# Nanobody variants against a Bacteroidales DUF7688 domain-containing protein

The binding site on this DUF7688 domain-containing protein posed a mixed chemical problem: a nanobody had to cover nonpolar side chains on helices while accommodating the polar and acidic groups around them. All structures and binding outcomes described here were computed predictions, and none came from an assay.

Target sequence: MKTEIRQNGKVILSSTDDISIPMIFKNLCGKNFSGDEYRNYLRTVCRDIGVTTGAIEYYAYNVLIEKATIPEF

Starting nanobody: DVQLVESGGGLVQAGGSLRLSCAASGFTFRNPIDYWGRQAPGKGREWVSGIDNIGGGTAYAKSVKGRFTISRDNAKNTLYLQMNNLKPEDTALYYCARAALPNVNQKYWGQGTQVTVSS

Structure prediction before any mutation:
Amino acid sequence: MKTEIRQNGKVILSSTDDISIPMIFKNLCGKNFSGDEYRNYLRTVCRDIGVTTGAIEYYAYNVLIEKATIPEF
Amino acid sequence: DVQLVESGGGLVQAGGSLRLSCAASGFTFRNPIDYWGRQAPGKGREWVSGIDNIGGGTAYAKSVKGRFTISRDNAKNTLYLQMNNLKPEDTALYYCARAALPNVNQKYWGQGTQVTVSS
């Protein structure tokens, strides 16, 4: 199984499991946070995985599943 | 060196509950992601639940959503899985795993704890 997070045509993060990428993508979209928690998450994680402000995409088996936008952080 | 040790497994009747623990020791991961997985006899491994590096984001397999709850106590470096309304189909060896961003494919694994659910 192959799932990916892509930005600007580049694969940023990939996984062979079926749980990591969906969970991380949900966090990147802000769905699991409130208040300052989301921006703190973005500052911590986006630096480590190489995600910047702008559109991101979640793919499973080369099929686009969902898009979201990373705000400024 | 990272070590993960599961506990809390056992024999329980269908409809019952168990709480699994996973004590982690060794070096501190910068952005840890923790997981519970399971393997039933004669079947492949399946991921059951995950929890992100901050502890706010969780994920569950469809088969356990609403019945199982993952949590983490960062002060104790311990991962939990609360399992409610257990079914015979939940019978499996349960193991925890830990990875760190950005390399989620390099996981450290525990040895597992057996959960057996009788009808």

Residues were numbered sequentially along each chain, not by an antibody scheme. All mutations were in the nanobody, and each variant was built on and compared with the current lead, initially the starting design.

## Arg30 to Lys

Arg30 in CDR1 lay against target Asp48 and formed a salt bridge with it. The change to lysine was predicted to be harmless, but was not retained. Lys30 made no stable target contact, suggesting that this salt bridge contributed little.

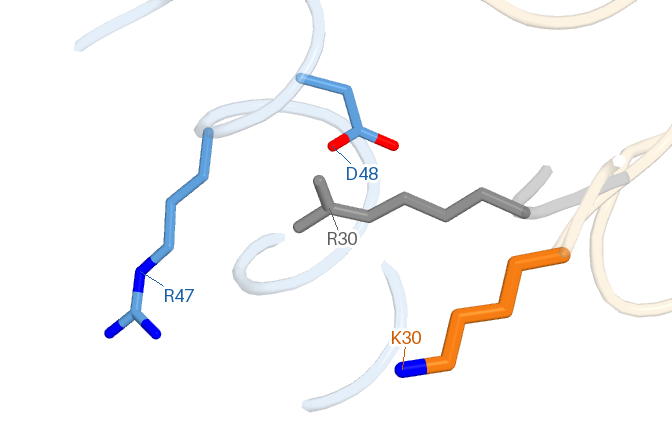
Arg30 to Lys near target Arg47 and Asp48, with the old side chain gray, the new one orange and target residues blue. Only one of the repeated predictions is pictured each time, with dashes for its possible hydrogen bonds; the text counts only contacts that most of the models share.

## Leu101 to Phe

Leu101 in CDR3 rested on a nonpolar patch formed by target Ile24, Val45 and Ile49. Phenylalanine gave a better predicted binder, which became the current lead. It touched the same residues, so the larger ring probably filled the patch more completely.

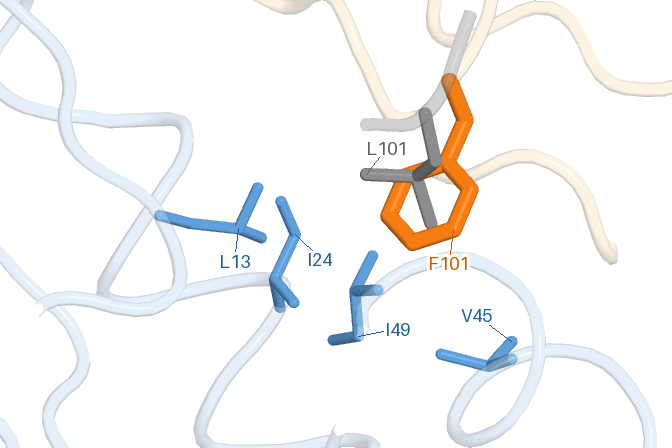
Leu101 to Phe among target Leu13, Ile24, Val45 and Ile49.

## Tyr35 to Asn, Asp52 to Asn, Thr58 to Phe and Ala59 to Met

Tyr35 contacted target Ile19 and hydrogen-bonded to Ser20, while Asp52 contacted target Met23 and hydrogen-bonded to Asn27. Thr58 grazed target Met23 and Lys26, and Ala59 sat against target Ile19 and Met23. The variant was a far poorer predicted binder and could not be placed confidently. Loss of the tyrosine contacts or crowding at position 59 may have contributed.

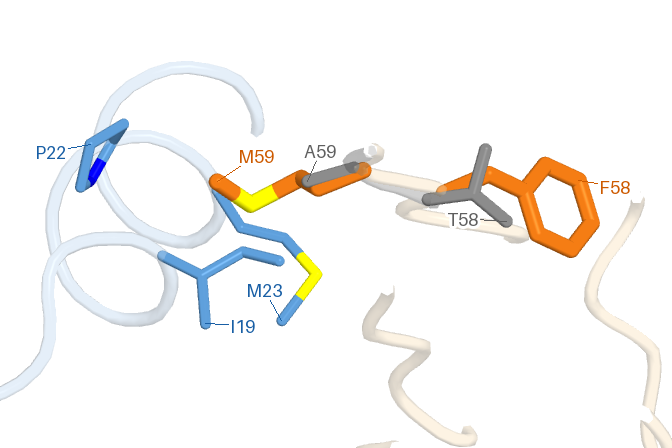
Ala59 to Met and Thr58 to Phe, overlaid on the earlier design's pose near target Ile19, Pro22 and Met23.

## Pro32 to Tyr, Gly57 to Thr and Phe101 to Val

Pro32 had no stable target contact, Gly57 lightly touched target Met23, Asn27 and Asn32, and Phe101 covered the nonpolar patch. Together, the mutations were predicted to be very harmful. No reliable pose emerged, leaving no contacts to explain the result.

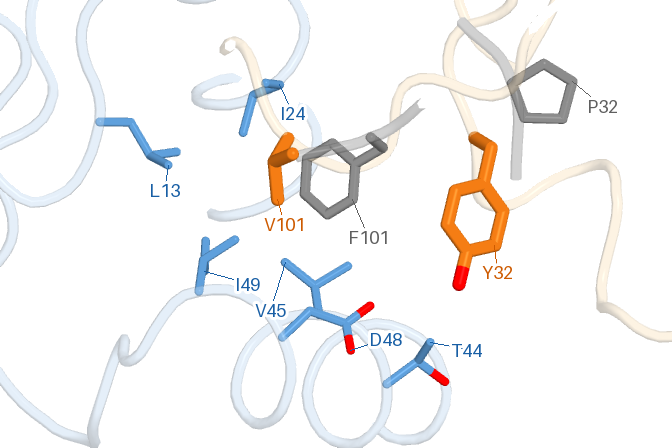
Phe101 to Val and Pro32 to Tyr, with target Ile24, Thr44, Val45, Asp48 and Ile49.

## Asp52 to Ile, Gly57 to Thr, Phe101 to Val and Pro102 to Lys

Asp52 and Gly57 in CDR2 lay beside target Met23 and Asn27, while Phe101 covered the nonpolar patch and Pro102 touched target Ile49. This combination was predicted to be helpful and became the current lead.

Ile52 contacted target Met23, Ile24 and Asn27. Thr57 lay against target Met23, Lys26 and Asn27, hydrogen-bonding to Asn27 and Asn32. Lys102 formed a salt bridge with target Asp48, whereas Val101 reached only target Ile24. The gains apparently outweighed reduced coverage of the patch. Thr57 and Val101 also appeared in the preceding variant, which cast suspicion on Tyr32 there, although compensation by Ile52 and Lys102 here was also possible.

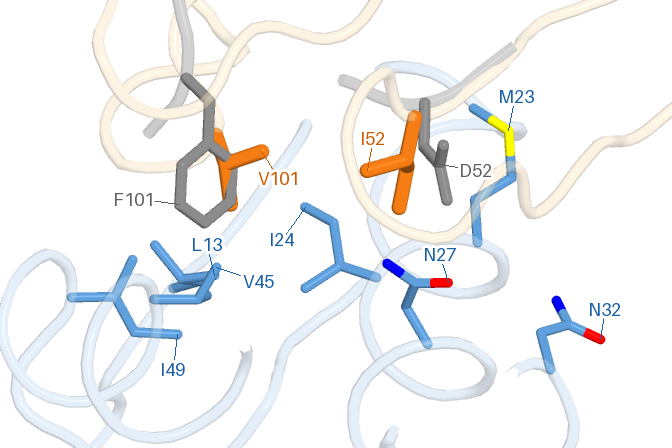
Phe101 to Val and Asp52 to Ile, with target Met23, Ile24, Asn27, Val45 and Ile49.

## Gly50 to Pro, Thr58 to Leu, Lys102 to Phe and Asn105 to Thr

Gly50 grazed target Ile19 and Met23, and Thr58 grazed the latter. Lys102 paired with target Asp48, while Asn105 hydrogen-bonded to target Ser15 and the backbone of Ser14 and Thr16. The result was a much poorer predicted binder. Pro50 and Leu58 added packing, but Phe102 could not form the salt bridge, and Thr105 touched target Ser15 without the hydrogen bonds. These polar losses, or backbone strain from proline, may have dominated.

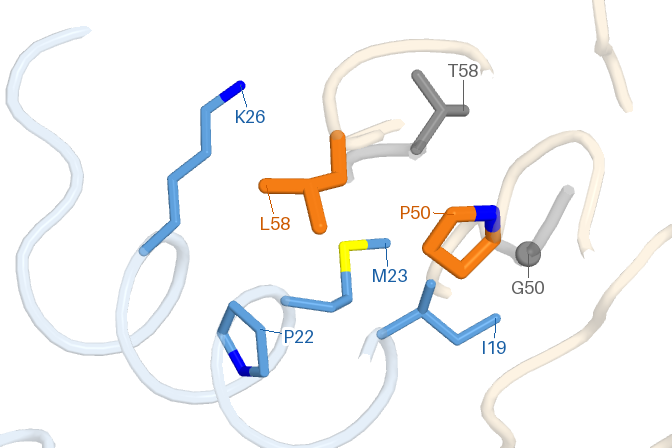
Thr58 to Leu and Gly50 to Pro beside target Ile19, Pro22, Met23 and Lys26.

## Ile52 to Met, Val101 to Leu, Lys102 to Arg and Asn105 to Ser

Ile52 contacted target Met23, Ile24 and Asn27, and Val101 touched target Ile24. Lys102 paired with target Asp48, and Asn105 bonded to target Ser14 through Thr16. The set was predicted to be harmless overall, and the current lead stood. Met52 kept the same partners, Arg102 kept the salt bridge, and Leu101 regained target Val45 and Ile49. Ser105 lost the hydrogen bonds, so gains and losses may have cancelled.

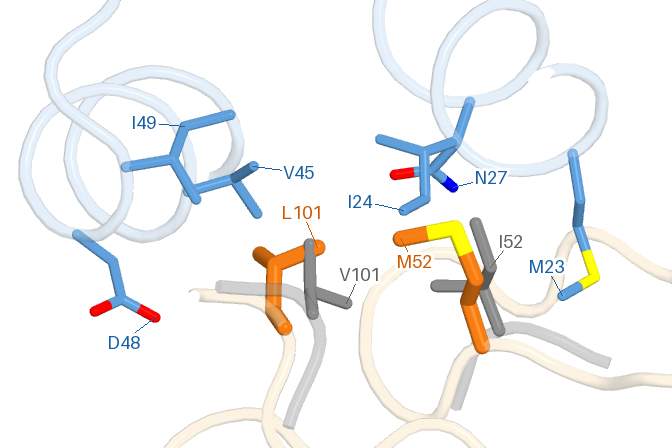
Val101 to Leu and Ile52 to Met, with target Met23, Ile24, Asn27, Val45 and Ile49.

## Gly50 to Asn, Ile54 to Pro, Thr57 to Leu and Val104 to Trp

Gly50 skimmed target Ile19 and Met23, Ile54 touched target Tyr41, and Val104 lay against target Ser15 and Ser20. Both Thr57 and the Ile54 backbone hydrogen-bonded to target Asn27. These mutations were predicted to be very harmful, and the pose was uncertain. Proline and leucine may have disrupted those bonds, or tryptophan may have been too large.

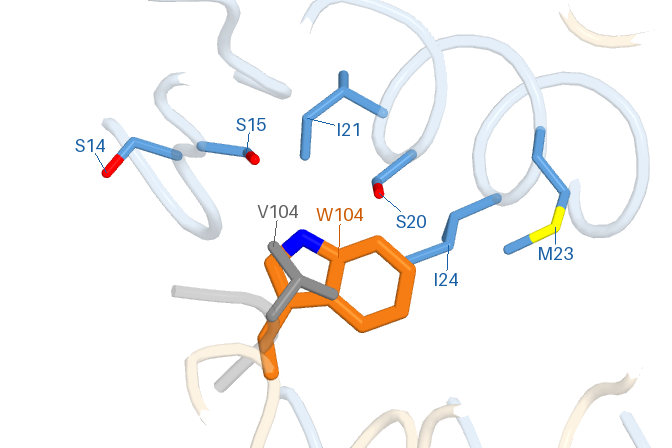
Val104 to Trp near target Ser14, Ser15, Ser20 and Ile24.

## Asn31 to His, Gly55 to Phe and Val101 to Phe

Asn31 touched target Val45 and hydrogen-bonded to Asp48. Gly55 made only glancing contact with target Asn27, Asn32 and Phe33, and Val101 touched target Ile24. The variant was a better predicted binder and became the current lead.

Phe55 lay against target Phe33, Glu37, Tyr38 and Tyr41. His31 contacted target Thr44, Val45 and Asp48, and Phe101 covered target Ile24 and Val45. Placing a ring against an aromatic cluster plausibly helped, although the individual contributions were not separated.

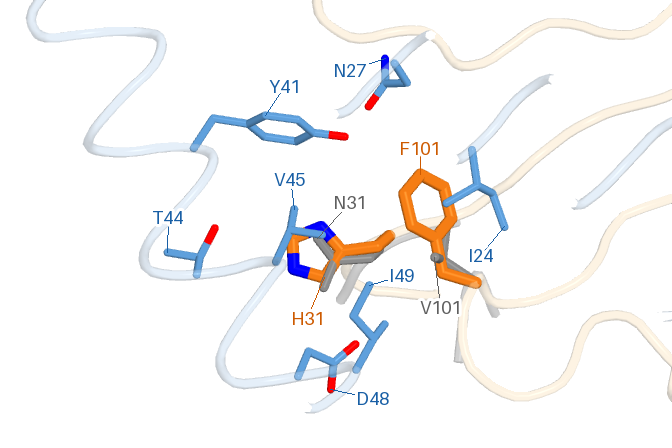
Asn31 to His and Val101 to Phe, with target Ile24, Thr44, Val45 and Asp48.

## Ile33 to Trp, Ile51 to Met and Ile52 to Thr

All three isoleucines touched target Met23, Ile51 only marginally, and Ile52 also reached target Ile24 and Asn27. Replacing them gave a far poorer predicted binder with no dependable pose. Excess bulk at position 33 and reduced nonpolar surface at position 52 were both possible causes.

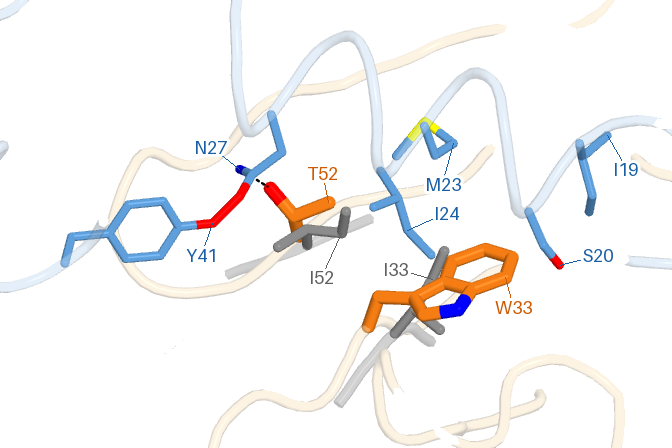
Ile52 to Thr and Ile33 to Trp near target Ser20, Met23, Ile24 and Asn27.

## Arg30 to Ala, Thr57 to Ser and Lys107 to Asn

Arg30 had no stable contact in the current lead. Thr57 lay against target Met23, Lys26 and Asn27, and Lys107 formed a salt bridge with target Asp17. The combination was predicted to be very harmful. Ser57 retained only target Asn27, Asn107 made no lasting contact, and the Lys102 salt bridge also disappeared. Losing both charge pairs and some threonine packing offered a likely explanation.

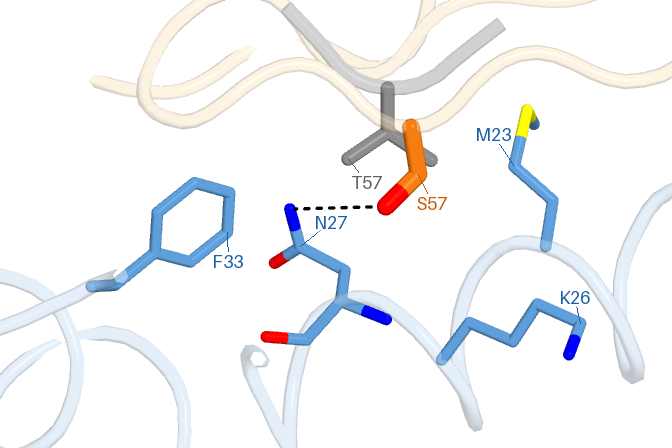
Thr57 to Ser beside target Met23, Lys26, Asn27 and Phe33.

## His31 to Ser, Ile51 to Met and Phe55 to Val

His31 contacted target Thr44, Val45 and Asp48, Ile51 grazed target Met23, and Phe55 occupied the aromatic cluster. This variant was a much poorer predicted binder. Ser31 and Met51 scarcely reached the target, and Val55 kept only target Phe33 and Tyr41. The Lys102 salt bridge and Ile54 backbone hydrogen bond were also lost. The smaller residues at 31 and 55 probably left the site underfilled.

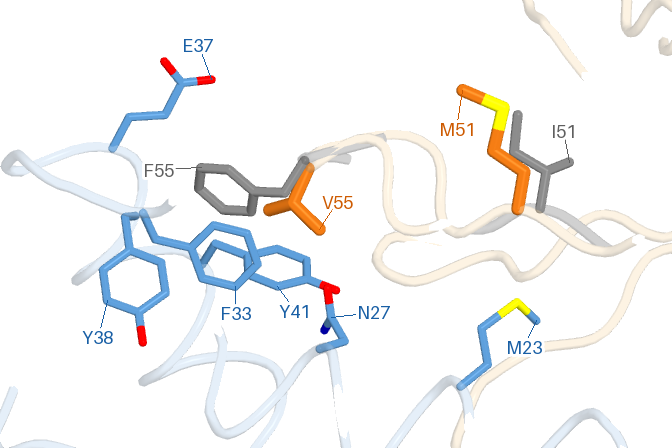
Phe55 to Val and Ile51 to Met, with target Met23, Phe33, Glu37, Tyr38 and Tyr41.

## Ile52 to Asp

Ile52 rested on target Met23, Ile24 and Asn27. Restoring the starting aspartate was predicted to be harmful. Asp52 hydrogen-bonded to target Asn27 but gave up the packing, and His31 and Trp47 also lost contacts. The hydrogen bond apparently did not repay the cost of placing a charge against largely nonpolar surface.

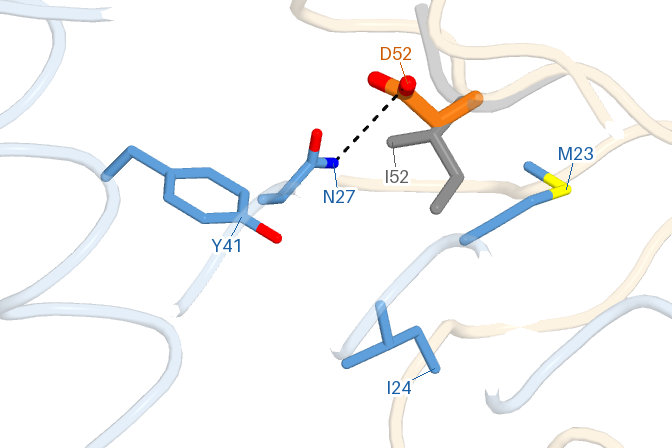
Ile52 to Asp near target Met23, Ile24, Asn27 and Tyr41.

## Arg30 to Ile, Thr58 to Val, Ala59 to Ile and Lys107 to Thr

Arg30 lacked a stable partner, and Thr58 made a backbone hydrogen bond to target Lys26. Ala59 touched target Ile19 and Met23, and Lys107 paired with target Asp17. The variant was a far poorer predicted binder whose placement was unreliable. As in earlier variants, enlarging Ala59 or removing the Lys107 charge may have been costly, but neither was tested alone.

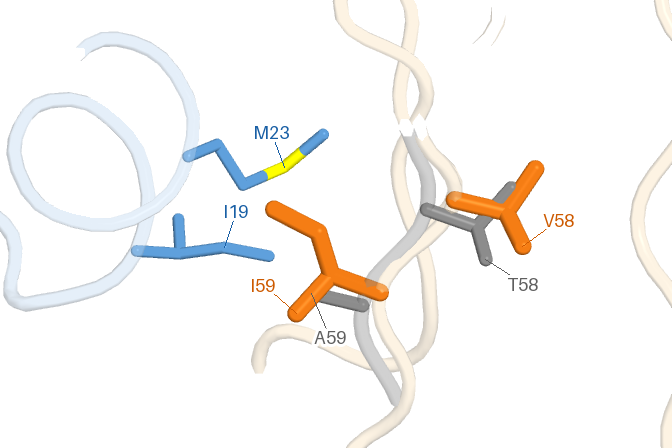
Ala59 to Ile and Thr58 to Val, overlaid on the earlier design's pose beside target Ile19 and Met23.

## Lys102 to Arg

Lys102 formed a salt bridge with target Asp48. Arginine was predicted to be harmless, and the current lead kept lysine. The salt bridge persisted, suggesting that either positive side chain could serve.

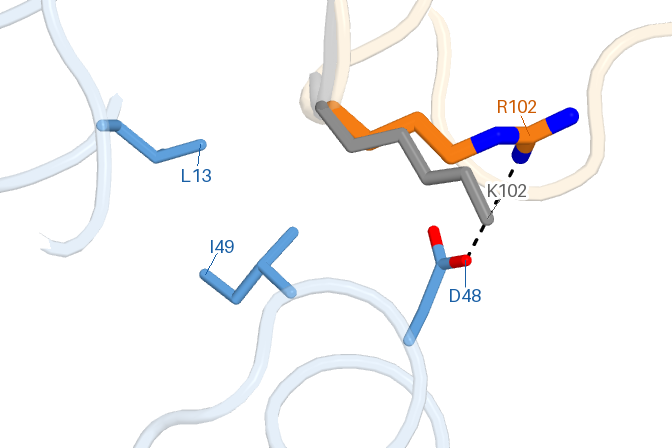
Lys102 to Arg near target Leu13, Asp48 and Ile49.

## Ile33 to Trp

Ile33 in CDR1 lay against target Met23. Tryptophan alone was predicted to be very harmful, and no trustworthy pose was obtained. Its large ring probably did not fit against the target helix. This mutation could therefore have accounted for the earlier result with Met51 and Thr52, though it did not show those two to be harmless.

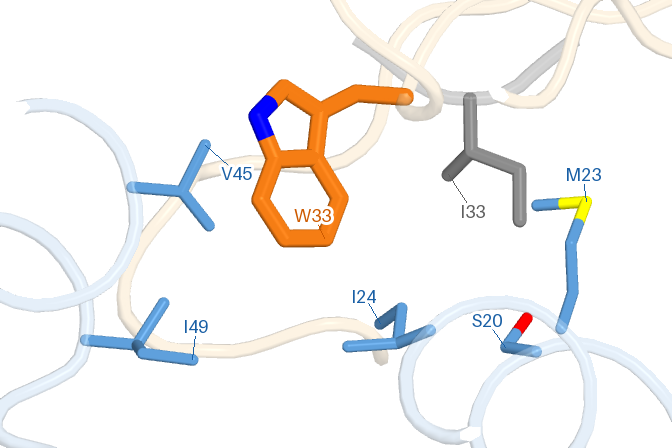
Ile33 to Trp among target Ser20, Met23, Ile24, Val45 and Ile49.

## Final design and site preferences

The best design was the variant that introduced His31, Phe55 and Phe101 together, and it was a far better predicted binder than the start. Its accumulated mutations were Asn31 to His, Asp52 to Ile, Gly55 to Phe, Gly57 to Thr, Leu101 to Phe and Pro102 to Lys.

Final nanobody: DVQLVESGGGLVQAGGSLRLSCAASGFTFRHPIDYWGRQAPGKGREWVSGIINIFGTTAYAKSVKGRFTISRDNAKNTLYLQMNNLKPEDTALYYCARAAFKNVNQKYWGQGTQVTVSS

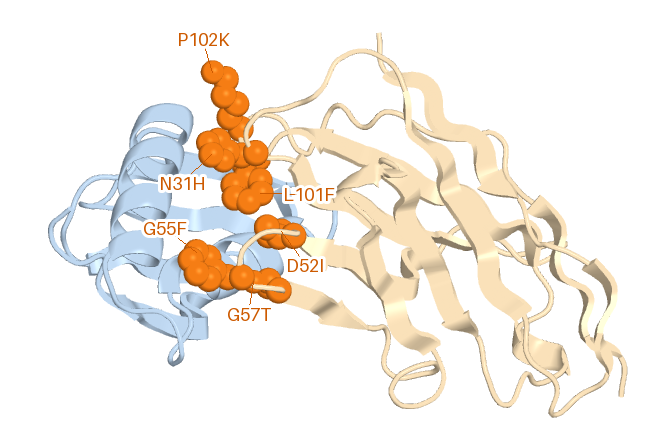
The final complex, with the target pale blue, the nanobody pale orange and side chains differing from the start as orange spheres.

The predictions favored nonpolar coverage of the target helices. Single mutations supported isoleucine over aspartate at binder position 52, against target Met23 and Ile24, and phenylalanine over leucine at 101, against target Ile24 and Val45. Grouped mutations supported Phe55 at the aromatic cluster, His31 beside target Val45, and Thr57 for both packing and hydrogen bonding to target Asn27.

Around this core, the favored design placed positive residues at 102 and 107 opposite target Asp48 and Asp17. It also kept the hydrogen bonds of Tyr35 and Asn105 and the packing of Trp47, Ile54 and Val104. The predictions argued directly against tryptophan at 33 and aspartate at 52, and less certainly against enlarging Ala59, shrinking His31 or Phe55, or removing the charge of Lys107.